The target is a thioesterase from Streptomycetaceae: MSRSSSVTLERPERSDSPLRGEGPSSVEISLRWGDVDSYGHVNNCEIVRIIEEARVRWLLAGGVFEGEAAVVASHEIGYLRPLRYSVEPVSVELWTSNIRRSSFEFNFRILDDRKQVSVKAVSRMVVFDLESQECRSIGPRLREHLGRSSGARL

The starting design is an 87-residue minibinder: MKLPEDIEMSESFREEVQQVFDGFDDDEDYALVRIENVNPELAYDPDLPGGVVFELIPESQVDEVVNRYRDRYPPEDIEISIYRLPR

A model of the two together, with the target as the first chain:
Amino acid sequence: MSRSSSVTLERPERSDSPLRGEGPSSVEISLRWGDVDSYGHVNNCEIVRIIEEARVRWLLAGGVFEGEAAVVASHEIGYLRPLRYSVEPVSVELWTSNIRRSSFEFNFRILDDRKQVSVKAVSRMVVFDLESQECRSIGPRLREHLGRSSGARL
Amino acid sequence: MKLPEDIEMSESFREEVQQVFDGFDDDEDYALVRIENVNPELAYDPDLPGGVVFELIPESQVDEVVNRYRDRYPPEDIEISIYRLPR
């Protein structure tokens, strides 16, 4: 068998390369029939719950909370095109931005069945200490996890 | 048509809404409805999360949408602004 890819095996990438943001992540969320309005569209309140579920799943997948929690301080949400009910899950794109000492942003995008923007949202998150219930600096494991899907703010 | 400059929204969000509005290929007249939650105790309400919600809708739906919010929330808890978007 030929080793025709051997040139790529000798690439000079080093351990001192810049950290990479991996771009948007995607979380699949199943829809519920009971949350559809009379027009066959997903209710806006269900979209907020879908965004929350996607956020929680992405954060928990990191296993990175050590005595800290993140809460939503505010949202900026746009319902720009109707999202139709489907038996297929909704794909929620999400990424982080503006990661500061004790706060950061989640960005969300949901495309409709024609791949056009249906929903966009930005959530400002604040990190607090579970024991003291006071604002705190983002822990190093959480900070590293947030950096994995960082990108430009919406 | 450019979105009105007096809409209170972040610049990044303005750009996205403008892009979506520019992409509409129908003859409908549209409005942007801005609903601001001004009561901190409503921050976790799934129907009106803390901060601002925008709905980009056909003008014919504006009254229904506005009435939904006014039926749900006391007037002191929310601020509603309607921006009609001429074609």

None of these binders was made or assayed, so all structures and binding effects are predictions.

## Variant 1: S12T and V17E

Both mutations sit in the binder's first helix. S12 hydrogen-bonds to the backbone of target L154, and V17 grazes target L80. The pair is predicted to be very damaging. No reliable binding mode emerges, perhaps because a glutamate is a poor neighbor for a leucine. The starting design remains the incumbent.

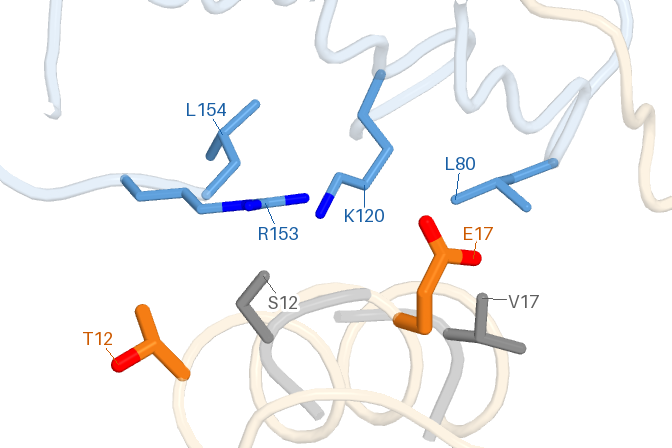
S12T and V17E overlaid on the earlier pose near target L80 and L154, with old side chains gray, new ones orange and target residues blue. These views use one predicted model apiece and draw its polar contacts as dashes; the discussion ignores those that don't recur across predictions.

## Variant 2: F13R and F24M

F13, in the binder's first helix, lies against target E76, I77, G78 and K120, while loop residue F24 rests on target R81. This variant is expected to be a much weaker binder, and it cannot be placed on the target with confidence. Arginine at 13 may put an unwelcome positive charge beside target K120.

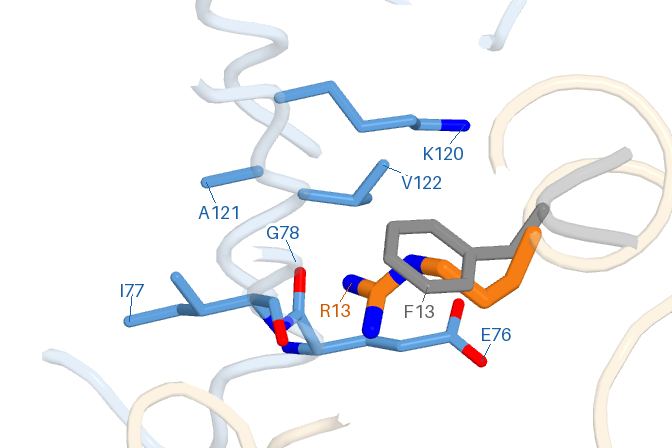
F13R overlaid on the earlier pose, with target E76, I77, G78 and K120.

## Variant 3: F13R and P49Q

Here F13R comes with a mutation of the binder's loop proline, which contacts target V48, H75 and I77. Together they are expected to hurt badly. Again no convincing complex forms, which casts suspicion on the shared arginine without isolating it.

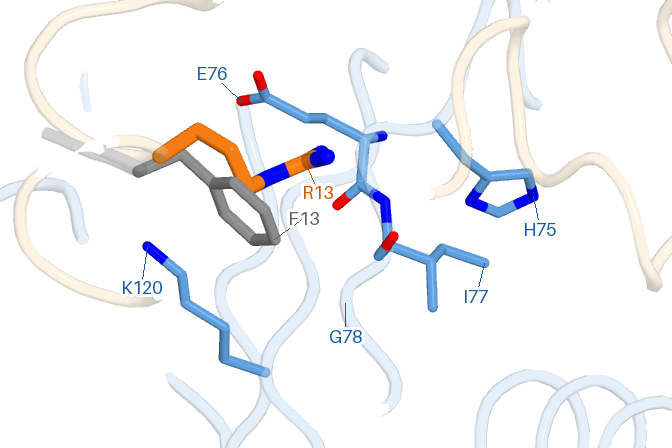
F13R superimposed on the earlier pose, beside target H75 through G78 and K120.

## Variant 4: S10F and P46D

Both are binder loop positions. S10 hydrogen-bonds to target E76 through backbone and side chain, and P46 brushes target C45, V48 and R49. A weaker binder is expected. F10 keeps the backbone bond and leans on target E76 and V122, but the hydroxyl's bond is gone, and D46 lands near the like charge of target E52. Either could explain the loss.

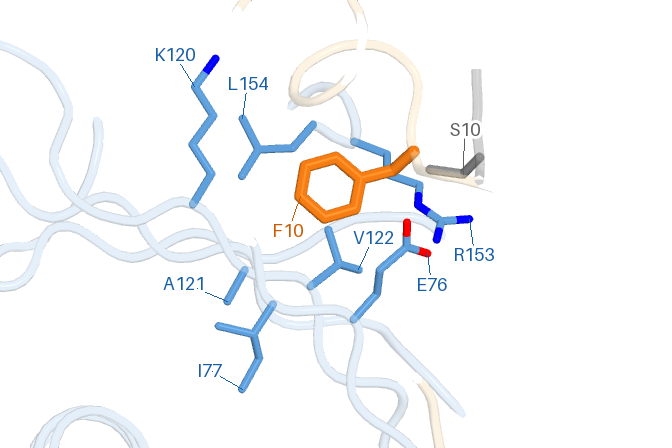
S10F with target E76, V122 and their neighbors.

## Variant 5: F24I and Y44I

Isoleucine replaces two aromatic loop residues of the binder: F24, which contacts target R81, and Y44, which only skims target V72. The swap is predicted to be tolerated, with no real gain, and is not kept. Neither isoleucine holds a lasting contact, while binder F13 picks up target A121. Both rings appear dispensable.

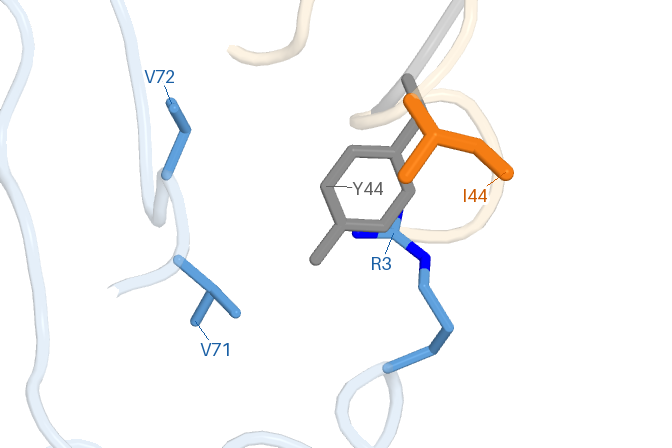
Y44I with target R3, V71 and V72.

## Variant 6: Y44V and P49T

These mutations remove the binder tyrosine near target V72 and the proline against target V48, H75 and I77. They are expected neither to help nor to hurt, so the incumbent stays. V44 makes no stable contact. T49 meets target V72 and forms a backbone hydrogen bond with target H75, while binder G50 loses its own and binder V52 gains contact with target E76. The trades seem to cancel.

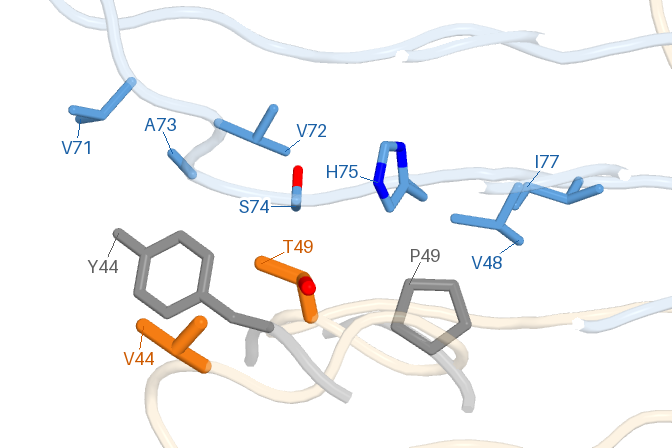
P49T and Y44V with target V48, V72, H75 and I77.

## Variant 7: F24E and E55K

Binder F24 lies on target R81. E55, in the binder's second strand, hydrogen-bonds to target N44 and sits against target Y79. The combination is predicted to be highly damaging, with no dependable pose. Lysine may be unable to replace glutamate as a hydrogen-bond partner, though the new charge at 24 could also matter.

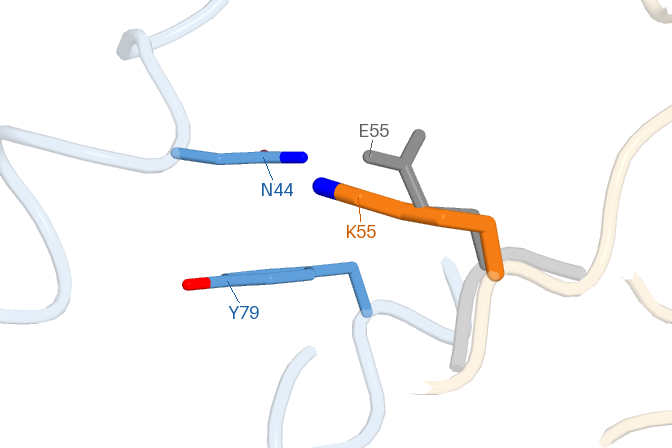
E55K overlaid on the earlier pose near target N44 and Y79.

## Variant 8: F13M and E59A

Binder F13 covers target E76, I77, G78 and K120, whereas E59, in the binder's second helix, has no persistent contact. The result is expected to be a much stronger binder and becomes the incumbent, carrying both mutations forward.

M13 touches the same target residues, and A59 stays out of the interface, so the contacts alone do not explain the gain. Flexible methionine may fit this surface better than a rigid ring, or removing a charge from an acidic binder may help.

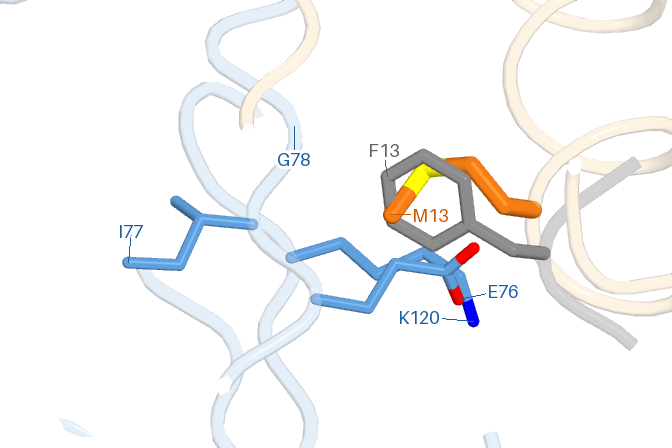
F13M with target E76, I77, G78 and K120.

## Variant 9: S12Q and M13R

In the new incumbent, S12 hydrogen-bonds to target K120 and the backbone of target L154, and M13 occupies the patch around target G78. Replacing both is expected to hurt severely. No trustworthy pose remains, consistent with that patch disfavoring arginine, although losing the serine may contribute.

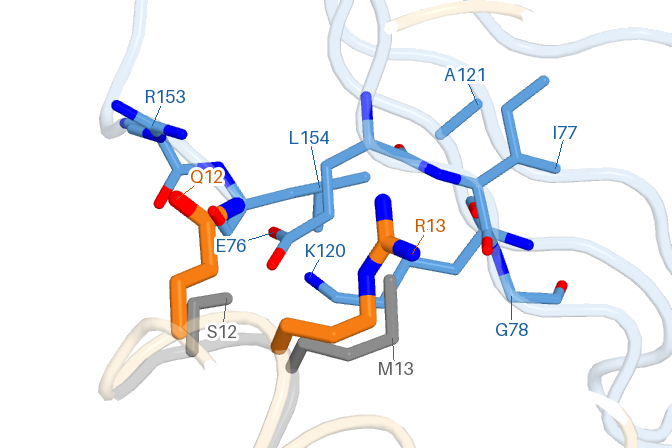
M13R and S12Q overlaid on the earlier pose near target E76, G78, K120 and L154.

## Variant 10: F54K and L56I

These binder strand residues pair with the target's backbone, F54 with target I77 and Y79, and L56 with target Y79. They also contact target E76 and L80, respectively. The mutations are predicted to be very damaging, leaving the binding mode unresolved. Both new residues could in principle make the same backbone bonds, so I suspect that side-chain packing is needed to hold the strand in place.

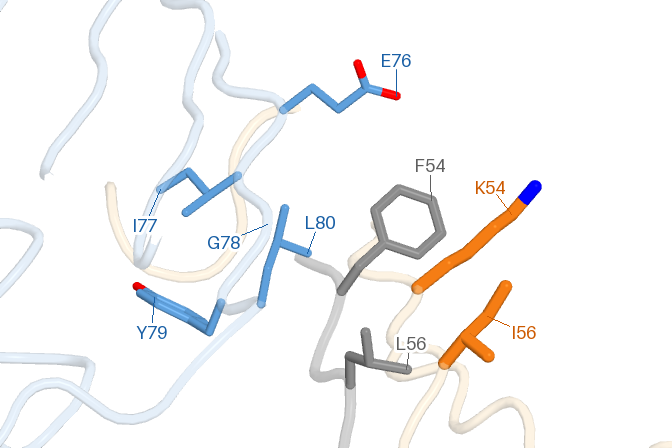
F54K and L56I superimposed on the earlier pose along target E76 through L80.

## Variant 11: E55Y and E64P

Binder E55 engages target N44 and Y79, while E64 sits in the binder's second helix without a regular target partner. A far weaker binder is expected, and its placement is uncertain. Proline could break the helix, and tyrosine could forfeit the bond to target N44.

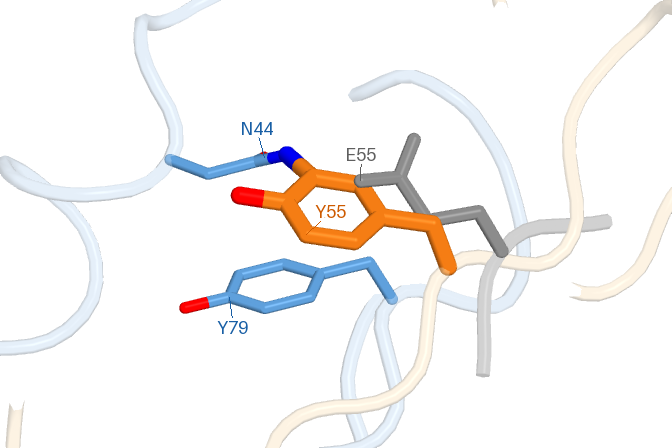
E55Y with target N44 and Y79.

## Variant 12: P46E and G50Y

In the incumbent's loop, P46 rests against target R49 and G50 shares a backbone hydrogen bond with target H75. This pair is expected to hurt considerably. Y50 keeps that bond and reaches target S74, but E46 holds no contact and the binder shifts on the target. The loop may rely on proline's rigidity or on backbone angles that suit glycine.

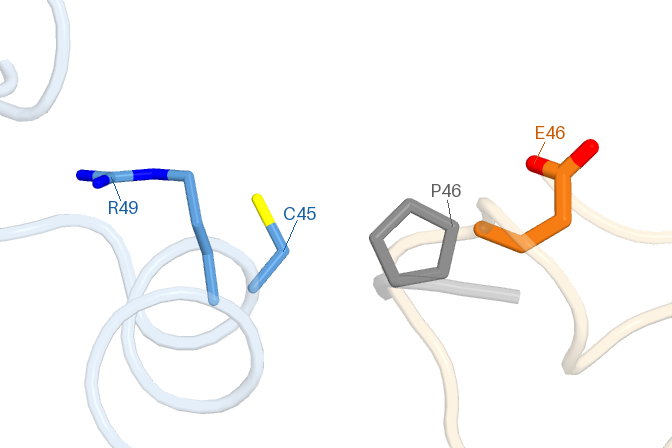
P46E with target C45 and R49.

## Variant 13: M9T and M13V

Binder loop residue M9 lightly touches target E76, and binder M13 spans target E76 through G78 and K120. Shortening both is predicted to be severely damaging. No clear complex emerges. Valine is hydrophobic, but may be too short for the patch, and its branching suits helices poorly.

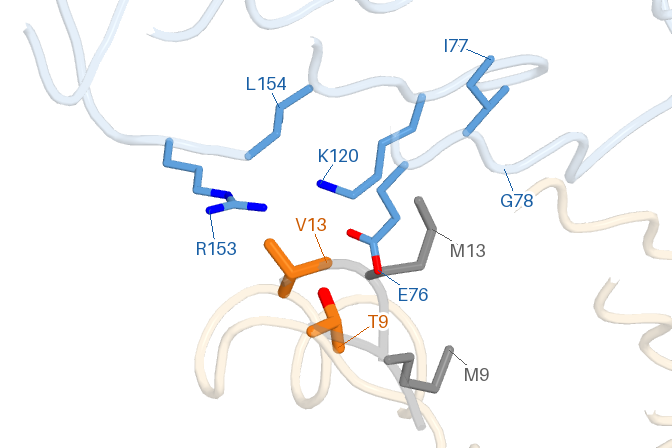
M13V and M9T overlaid on the earlier pose near target E76, I77, G78 and K120.

## Variant 14: D47L and Q61E

Binder loop residue D47 contacts target C45, while Q61, in the second helix, has no consistent partner. The mutations are predicted to be tolerated without benefit and are not carried forward. L47 only grazes target H75. Binder L48 gains contact with target V72 and H75, hydrogen-bonding to the latter through its backbone. However, binder P49 loses target V48 and H75, and binder V20 loses target R81, apparently an even exchange.

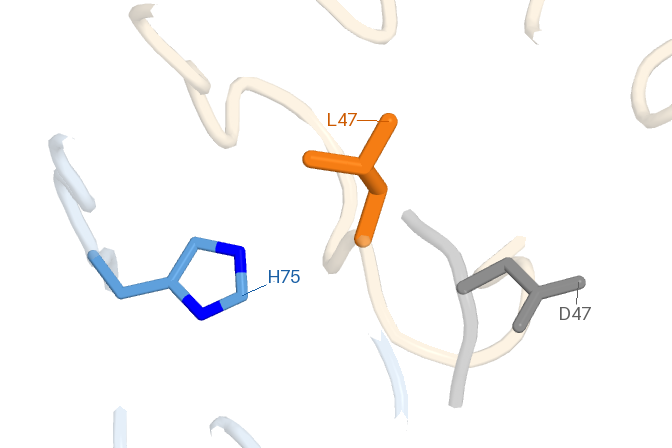
D47L near target H75, with the old binder overlaid on the new pose.

## Variant 15: Y30R and D47I

Y30, in the binder's first strand, makes no sustained target contact, and binder D47 sits against target C45. This combination is predicted to be advantageous and becomes the incumbent. I47 stays on target C45, and R30 remains outside the interface. A nonpolar side chain plausibly suits cysteine better than aspartate does, provided its shape keeps it there, as leucine's did not. Y30R could also contribute by offsetting the binder's negative charge.

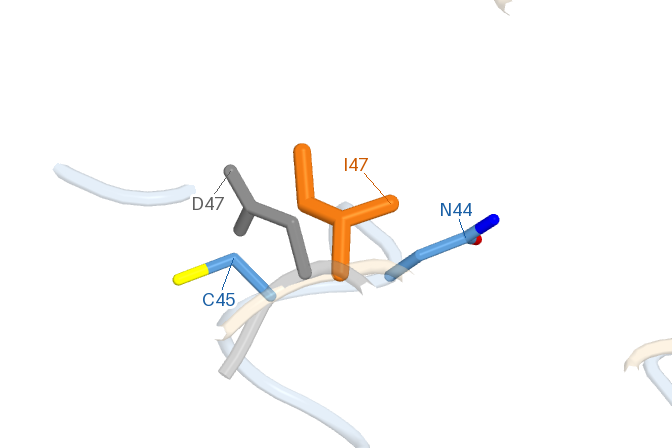
D47I with target N44 and C45.

## What the predictions favor

The best design carries F13M, Y30R, D47I and E59A, and is expected to be a much stronger binder than the start: MKLPEDIEMSESMREEVQQVFDGFDDDEDRALVRIENVNPELAYDPILPGGVVFELIPASQVDEVVNRYRDRYPPEDIEISIYRLPR

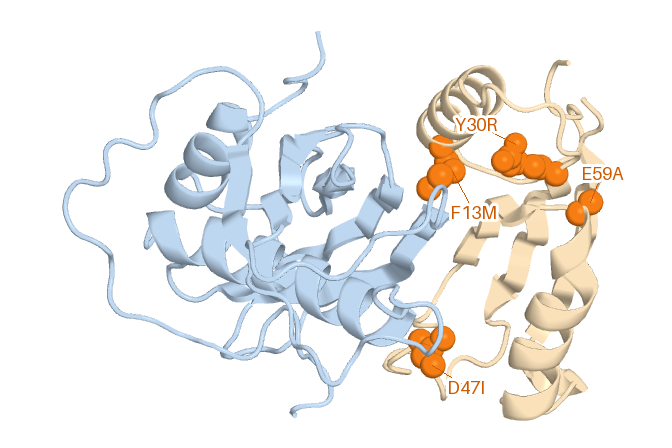
The final complex, with the target pale blue, the binder pale orange and side chains that differ from the start as orange spheres.

The modelled interface rests on backbone pairing of binder G50, V52, F54 and L56 with target H75, I77 and Y79. The predictions favor keeping this strand's hydrophobic side chains, along with binder E55 for its bond to target N44.

Around the binder's first helix, they favor serines at 10 and 12 for hydrogen bonds to target E76 and K120, and a long, flexible, nonpolar residue at 13. Binder E16 forms a salt bridge with target R109, and binder V17 and V20 cover target L80. Isoleucine at 47 appears to suit target C45, while binder positions 24, 44 and 49 accept some substitutions.

They disfavor arginine or valine at binder position 13, glutamate at 17, acidic residues at 46, a bulky ring at 10 or 50, lysine at 54, replacing E55, and proline in the second helix. Because every mutation came with a partner, each single-position preference remains an inference.